Shaping a minibinder for a lipocalin-like protein

The starting design is a 67-residue helical minibinder set against a lipocalin-like domain-containing protein from Saprospirales. Every structure and outcome here is a computed prediction of binding, with no assay behind it.

Target: MKNLFFTLLALIAFTTVFSCKKDKNEPNSYEFSYDGNKYKLTSGFLTEYGTNGNGSYDWDVYLTSDGIAKEGFRDLTGKGDFIFLDLNSSSSTGLTTGTYTWSTFRDASTITTGFIGLDYDVDNPNGVPLIPATDGTVTIDINGTETTITFSLIMDSGKTVSGEWKGMLQTL

Starting binder: DEEKIKKFKEFRKKYKDIVFLNRKDPEKAAELLEELKKEYPEYKFKELSEIQDYGAMAMMTLLKYKE

Predicted starting complex, target first:
């Protein structure tokens, strides 16, 4: 009985004090900034349309706040904030790691359309209007099943959208 | 209005099916879109010829009521 007490005390004293939880360089949440405000991003969605006929492939990305969710096949529903990125990759199976630059032509490694919705109701199309991009750059970094998407867009308003999301893209 | 939202969701589902049919059977997709316009005259939407400019999912998001 006495020996168990000393053993238990020694174990408790040294083994539990120095638990590190995670790298402080990881953000607590992902987001985009626009016009002095920040908007949280919790989910990412990916849709394939198919070949562009020139060796590139059309991949559509939504990054969304809470409140927007998948509804059946290739649909979203709900209300929230989001960014849409129309990306063209060299791959028929997904996005590729690299930098995607703004273009009016659907070449590999380009973004051809983008916009944001702020407090947007997917189910009521005459709500708050969408804000379209006119220029920008998107960086994709794929590590296994995890994709990091970093973006900087110039919007039709003249203001900049910038942000980052990391996670597993859900197929729409 | 619940009924207005329900009707919009029905239209959106049909429009989506047409947009994605377009890559497989563009002649049938064009035919179905003309029929959709007659059934749902109250909506504003992108034509299938614009898909290279906007992309399929952008066209879905840009659906609106006519004013």
């Amino acid at each position: 009985m006495k020996n168990l007490f000393f053993t238990l005390l020694a174990l408790i004293a040294f083994t539990t004090v120095f638990s590190c939880k995670k790298d402080k360089n990881e953000p607590n949440s992902y987001e985009f900034s626009y016009d002095g405000n920040k908007y949280k991003l919790t989910s990412g969605f990916l849709t394939e349309y198919g070949t562009n006929g020139n060796g590139s492939y059309d991949w559509d990305v939504y990054l969304t706040s809470d409140g927007i969710a998948k509804e059946g096949f290739r649909d979203l529903t709900g209300k929230g904030d989001f960014i849409f990125l129309d990306l063209n990759s060299s791959s028929s199976t997904g996005l590729t790691t690299g930098t995607y630059t703004w273009s009016t032509f659907r070449d590999a490694s380009t973004i051809t359309t983008g916009f944001i919705g702020l407090d947007y109701d997917v189910d009521n199309p005459n709500g708050v209007p969408l804000i379209p991009a006119t220029d920008g750059t998107v960086t994709i970094d794929i590590n296994g099943t995890e994709t990091t998407i970093t973006f900087s867009l110039i919007m039709d308003s003249g203001k900049t959208v910038s942000g980052e999301w990391k996670g597993m893209l859900q197929t729409l | 209005d619940e009924e207005k939202i329900k009707k919009f969701k029905e239209f959106r589902k049909k429009y989506k099916d047409i947009v994605f049919l377009n890559r497989k059977d563009p002649e049938k997709a064009a035919e179905l879109l003309e029929e959709l316009k007659k059934e749902y005259p109250e909506y504003k939407f992108k034509e299938l010829s614009e898909i290279q400019d906007y992309g399929a999912m952008a066209m879905m998001t840009l659906l609106k009521y006519k004013e």

The binder's first helix presents Lys9, Arg12 and Lys16 to the target's acidic Glu71, Asp75 and Asp123. Its third and fourth helices lie along the target's strands, near the aromatic Tyr49, Tyr62, Phe84 and Phe115. Each mutant is made from the best design so far, the working design, and compared with it.

1. Problem: What does Asp53→Ser + Ala58→Gln do? Asp53, in helix 3, makes a backbone hydrogen bond to target Thr113, and Ala58, in helix 4, rests on target Phe84 and Phe115. Solution: The mutant scores far below the working design. The binder shifts, Ser53 bonds to target Asp86, and Gln58 leaves both rings. A larger, polar side chain may fit that aromatic patch poorly.

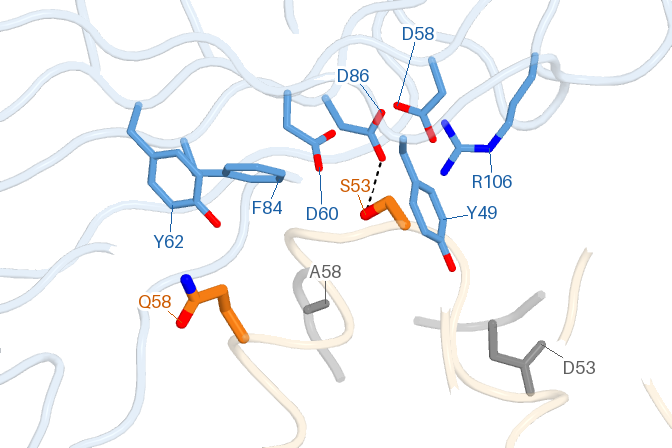
Asp53→Ser + Ala58→Gln near target Phe84 and Asp86, with the old binder laid onto the new pose, old side chains gray, new ones orange and target residues blue. In every panel, a dashed line is a polar contact in that particular model; the discussion ignores those that don't recur across predictions.

2. Problem: How does Phe8→Leu + Tyr65→Trp fare? Phe8, in helix 1, lies against target Asp123 and Pro125, while Tyr65, in the binder's tail, covers target Pro125 and Asn126. Solution: It is expected to be a much weaker binder. No reliable placement emerges. Aromatic rings stack well on proline, so altering both may disturb that fit.

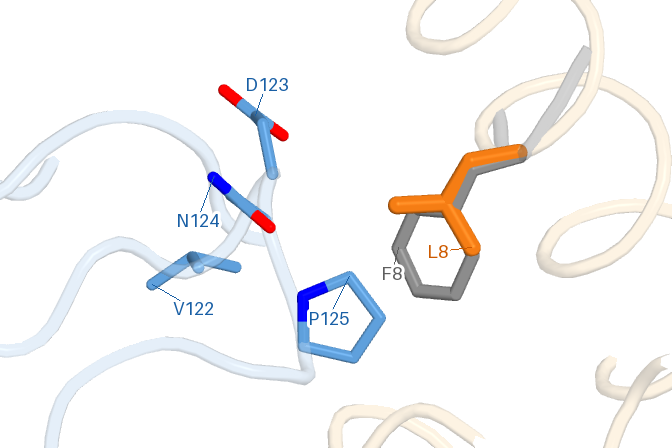
Phe8→Leu overlaid on the earlier pose, beside target Asp123 and Pro125.

3. Problem: What about Lys16→Arg + Lys64→Val? Lys16 touches target Phe73 and Arg74 and pairs with Asp75; Lys64, in the tail, only brushes target Pro125 and Asn126. Solution: The pair underperforms badly in silico. Arg16 keeps the lysine's contacts and Val64 has no lasting partner. The binder shifts, losing some packing on target Tyr49 and Thr47, for no clear reason.

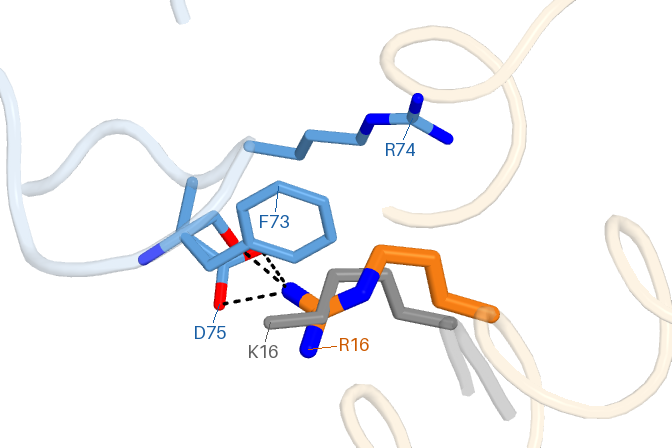
Lys16→Arg with target Phe73, Arg74 and Asp75.

4. Problem: What follows from Phe8→Met + Gln52→Asn? Phe8 sits on target Asp123 and Pro125, and the backbone of Gln52, in helix 3, bonds to target Arg106. Solution: The change is predicted to diminish binding sharply. The pose is uncertain. Flexible methionine may be a poor substitute for a flat ring, though Asn52 could also contribute.

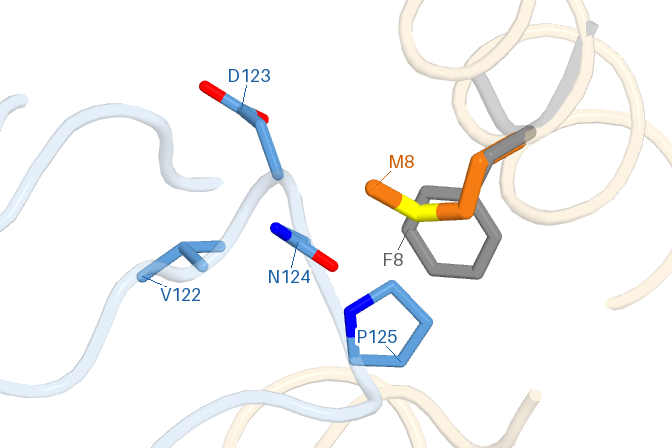
Phe8→Met overlaid on the earlier pose, near target Asp123 and Pro125.

5. Problem: How does Met57→Gln + Leu63→Ile compare? Met57, in helix 4, nestles among target Thr47, Asp60, Tyr62 and Phe84; Leu63, in the tail, grazes target Pro125. Solution: This mutant scores far lower. The binder shifts and Gln57 holds no stable contact, while Ile63 still grazes the proline. A polar amide probably cannot replace methionine's greasy packing.

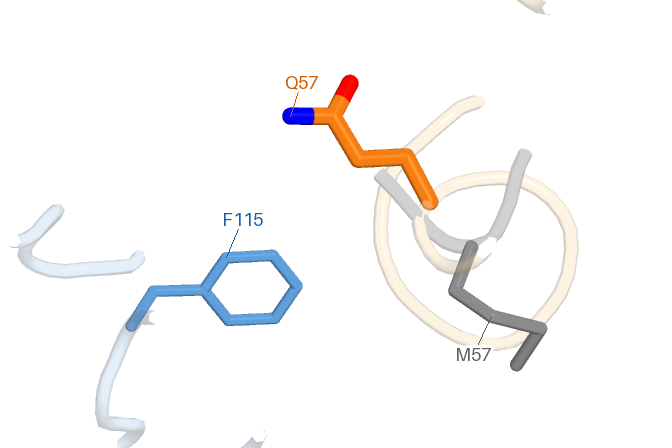
Met57→Gln and target Phe115, with the old binder laid onto the new pose.

6. Problem: What happens with Phe8→Met + Lys9→Leu + Arg23→Gln, all in helix 1? Phe8 meets target Asp123 and Pro125, Lys9 forms salt bridges with target Glu71 and Asp123, and Arg23 holds target Tyr49 and Gly50. Solution: A much weaker binder is expected. It docks differently, with Met8 on target Phe73, Leu9 on target Arg74 and Gln23 unengaged. Removing a ring and two charges probably unseats the helix.

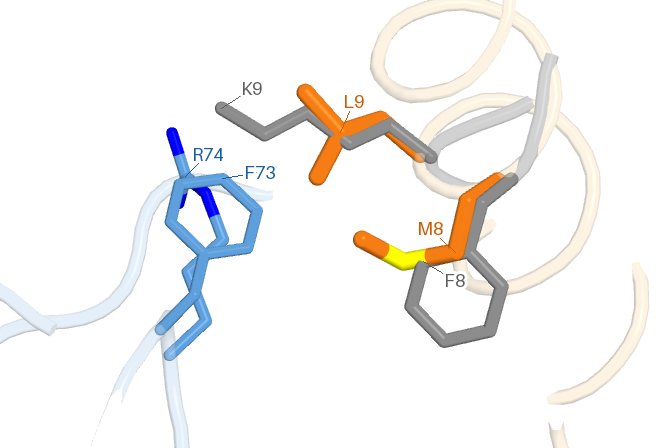
Phe8→Met + Lys9→Leu near target Phe73 and Arg74, with the old binder laid onto the new pose.

7. Problem: What does Thr61→Ile + Leu63→Ile bring? Thr61, in helix 4, hydrogen-bonds to target Tyr62 and touches Phe115, while Leu63 skims target Pro125. Solution: The mutant outperforms the working design in silico and replaces it. Ile61 packs against target Tyr62, Phe82 and Leu130, keeping the backbone bond to Tyr120, and binder residues 55 and 56 gain backbone bonds. Ile63 remains peripheral. Better filling of a hydrophobic pocket is the likely reason, although neither substitution is tested alone.

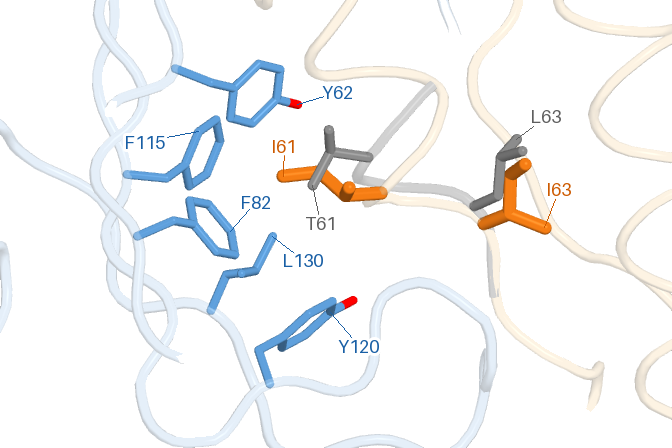
Thr61→Ile + Leu63→Ile with target Tyr62, Phe82, Phe115, Tyr120 and Leu130.

8. Problem: What is the effect of Ile51→Val + Gln52→Arg + Asp53→Arg in helix 3? Ile51 leans on target Tyr49, Gln52's backbone bonds to target Arg106, and Asp53 now only skims target Arg106, Thr112 and Thr113. Solution: The trio is predicted to boost binding and becomes the working design. Val51 and Arg52 keep the old contacts, and Arg53 hardly reaches the target. Arg52 even brings a like charge close to target Arg106, so the contacts do not explain the gain.

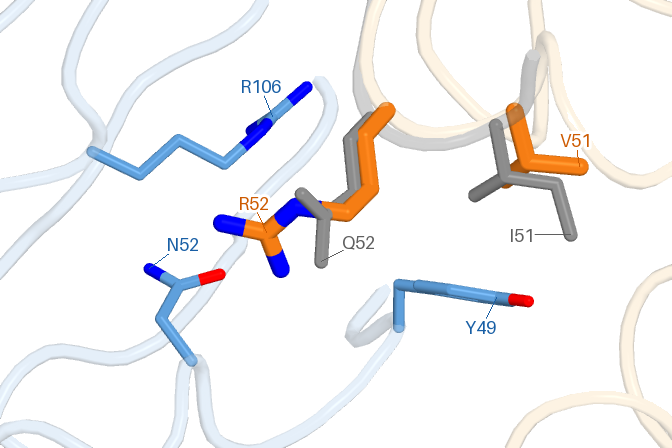
Gln52→Arg + Ile51→Val with target Tyr49, Asn52 and Arg106.

9. Problem: How does Phe20→Met + Arg52→Gln + Lys64→Pro perform? Phe20, in helix 1, lies on target Thr47, Tyr49 and Arg74, Arg52 adjoins target Arg106, and Lys64 brushes target Pro125. Solution: It scores far below the working design. Met20 retains only Tyr49, Gln52 keeps the backbone bond, and Pro64 stays marginal. Losing the broad ring may outweigh any relief of charge repulsion.

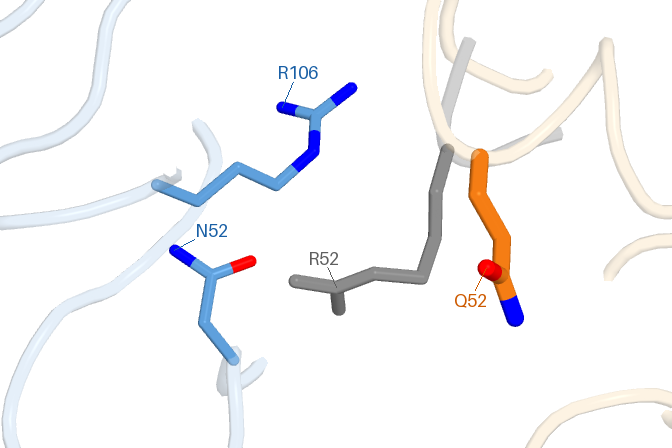
Arg52→Gln beside target Asn52 and Arg106.

10. Problem: What comes of Lys9→Arg + Asn22→Asp? Lys9 bridges target Glu71 and Asp123 and now also bonds to Thr77; Asn22, in helix 1, grazes target Tyr49. Solution: Predicted binding diminishes greatly. Asp22 still grazes Tyr49, and Arg9 keeps Thr77 and Asp123, but both it and binder Arg12 lose Glu71. This acidic cluster may need lysine's shape as well as its charge.

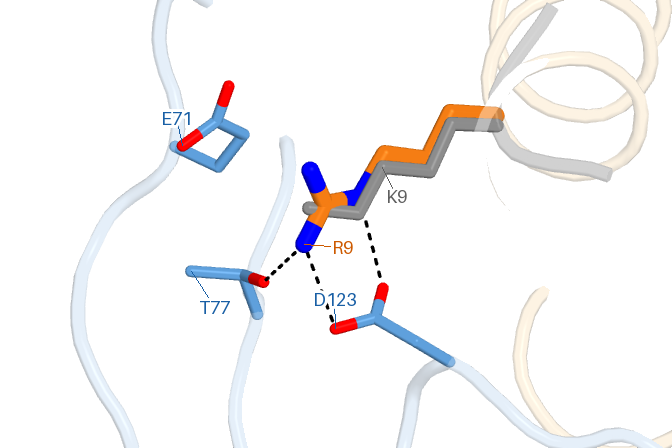
Lys9→Arg with target Glu71, Thr77 and Asp123.

11. Problem: What about Arg52→Asn + Arg53→Thr + Tyr65→Ser? The arginines sit by target Arg106 and Thr113 respectively, and Tyr65 covers target Pro125 and Asn126. Solution: This mutant underperforms by a wide margin in silico. It has no dependable pose. Serine is probably too small to cover the proline, but the arginines may matter too.

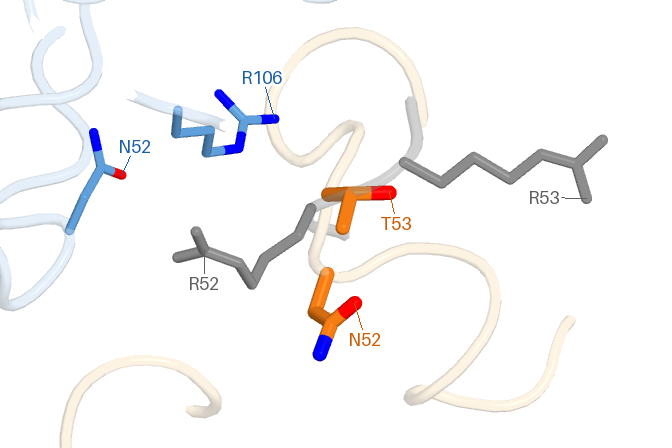
Arg52→Asn + Arg53→Thr near target Asn52 and Arg106.

12. Problem: How does Tyr54→Phe + Met57→Ile + Lys64→Pro fare? Tyr54, in helix 3, lightly touches target Phe84, Asp86, Thr113 and Phe115. Met57 now packs among target Thr47, Asp60, Tyr62, Arg74 and Leu172, and Lys64 skims target Pro125. Solution: It is expected to be a far weaker binder. With no trustworthy placement, there are no contacts to explain why.

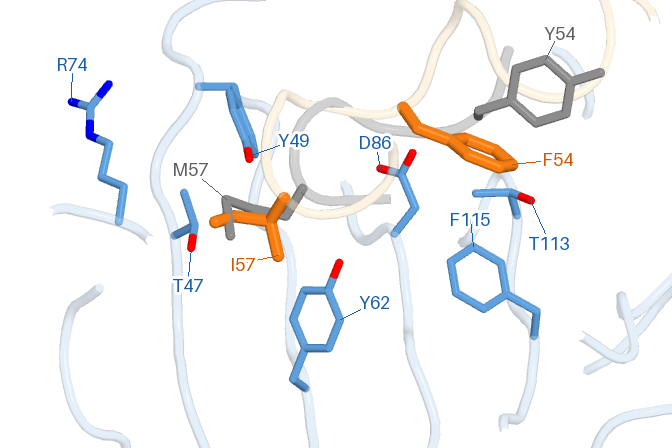
Met57→Ile + Tyr54→Phe near target Thr47, Tyr62, Arg74 and Phe115.

13. Problem: What does Arg52→Lys + Met57→Arg do? Arg52 bonds through its backbone to target Arg106, and Met57 occupies the site between target Tyr62 and Arg74. Solution: The mutant scores much lower. Its position on the target is unresolved. A charge at 57 would plausibly be costly in a partly hydrophobic site beside another arginine.

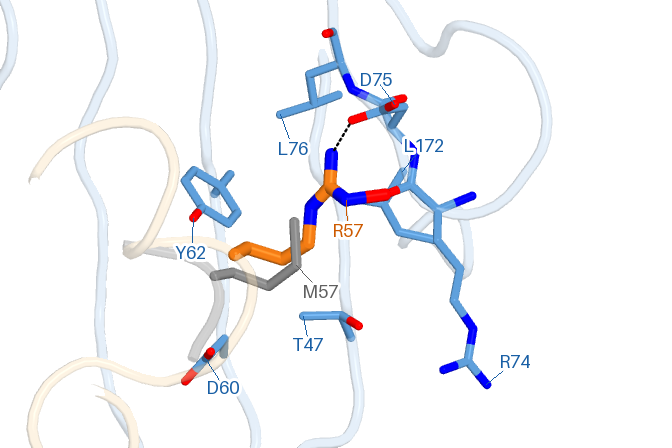
Met57→Arg among target Asp60, Tyr62, Arg74 and Leu172.

14. Problem: How does Arg52→Gln + Met57→Ala + Lys66→Pro compare? Arg52 neighbors target Arg106, Met57 reaches across to target Leu172, and Lys66, in the tail, has no regular partner. Solution: The set is predicted to diminish binding severely. Gln52 keeps its backbone bond and Pro66 stays free. Ala57 touches target Asp60, Tyr62 and Phe84 but misses Thr47, Arg74 and Leu172, suggesting that length matters here.

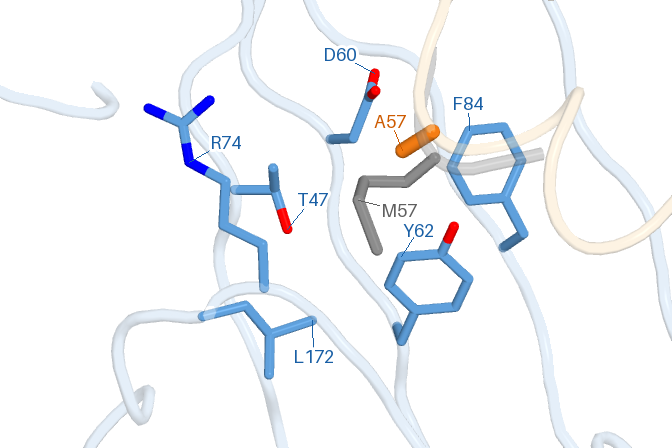
Met57→Ala with target Thr47, Asp60, Tyr62, Arg74, Phe84 and Leu172.

15. Problem: What happens with Lys9→Asn + Arg23→His? Lys9 engages target Glu71, Thr77 and Asp123, while Arg23 lies on target Tyr49 and bonds to the backbone of target Thr51. Solution: A far weaker binder is expected. No convincing pose is found. Both replacements are shorter and largely uncharged, so they probably cannot maintain those links.

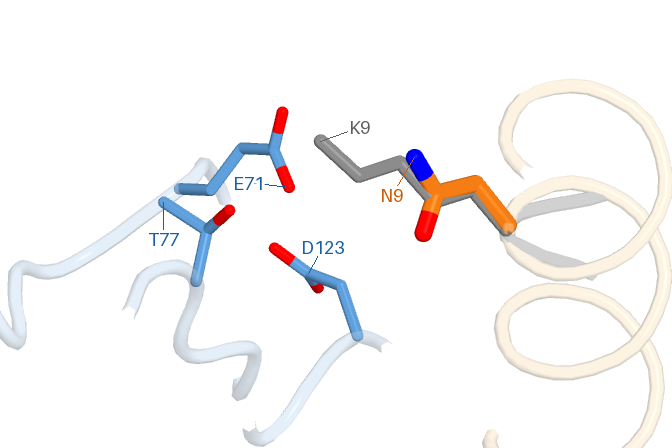
Lys9→Asn overlaid on the earlier pose, near target Glu71, Thr77 and Asp123.

16. Problem: What does Tyr54→Phe + Met57→Ile do with Lys64 left in place? Tyr54 skims the surface around target Phe115, and Met57 both packs on and makes backbone bonds to target Asp60 and Tyr62. Solution: The pair underperforms heavily in silico, so mutant 12's drop does not require its proline. Phe54 makes only light contact. Ile57 still packs but loses both backbone bonds, perhaps because its branched side chain seats the helix differently.

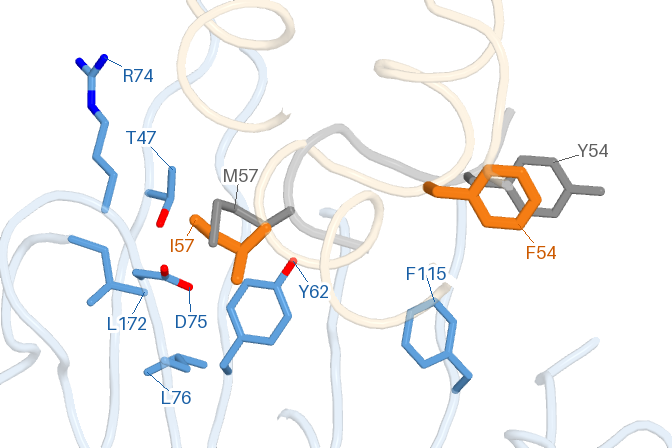
Met57→Ile + Tyr54→Phe with target Thr47, Tyr62, Arg74, Leu76, Phe115 and Leu172.

17. Problem: What is the result of Arg52→Trp + Tyr65→His? Arg52 sits by target Arg106, and Tyr65 rests on target Pro125 and Asn126. Solution: The mutant scores below the working design. Trp52 packs on target Asn52 and Arg106, while His65 keeps Pro125 and bonds through its backbone to Asn126. The smaller ring, or the loss of binder Arg12's salt bridge to target Glu71, may offset the new packing.

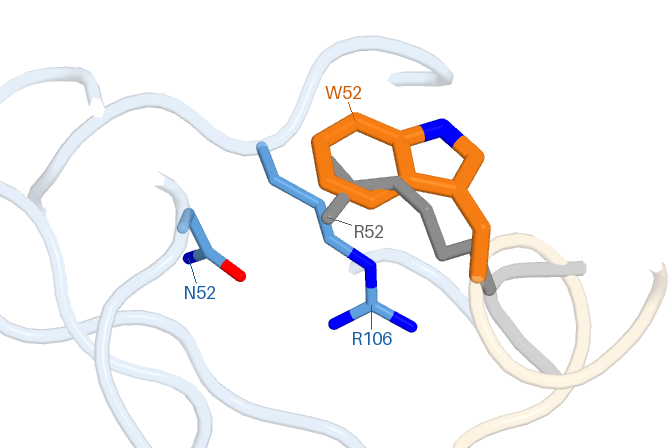
Arg52→Trp against target Asn52 and Arg106.

The best design is mutant 8, carrying Ile51→Val + Gln52→Arg + Asp53→Arg + Thr61→Ile + Leu63→Ile. It is expected to be a much stronger binder than the start, and its modelled interface is confident.

Final binder: DEEKIKKFKEFRKKYKDIVFLNRKDPEKAAELLEELKKEYPEYKFKELSEVRRYGAMAMMILIKYKE

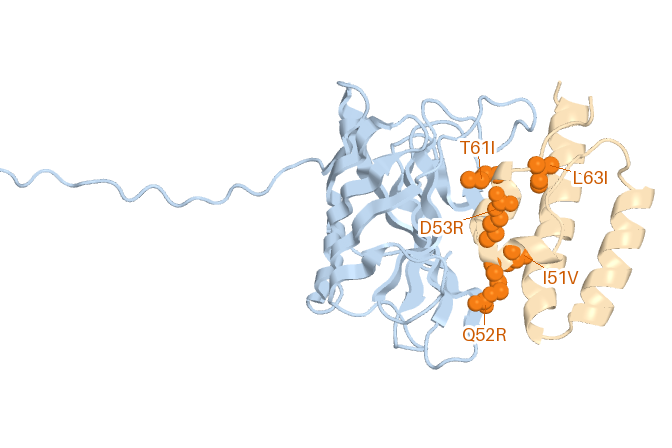
The final complex, with the target pale blue, the binder pale orange and side chains that differ from the start as orange spheres.

What does this target want? Every mutant combines substitutions, so preferences at single positions are inferences. The predictions favor hydrophobic packing from helix 4: long, unbranched Met57 beside target Tyr62, small Ala58 on target Phe84 and Phe115, and Ile61 against target Phe82 and Leu130. They favor aromatic Phe8 and Tyr65 around target Pro125, with Phe20 and Arg23 on target Tyr49. Positive charge from Lys9 and Arg12 suits the target's Glu71 and Asp123, and the arginines at 52 and 53 belong to the best combination for reasons that remain unclear.

The predictions argue against polar, charged, short or branched residues at 57, a bulky polar one at 58, and replacing Lys9 or the rings at 8, 20 and 65. They also discourage disturbing binder Arg12's salt bridge to target Glu71, which disappears in several lower-scoring mutants.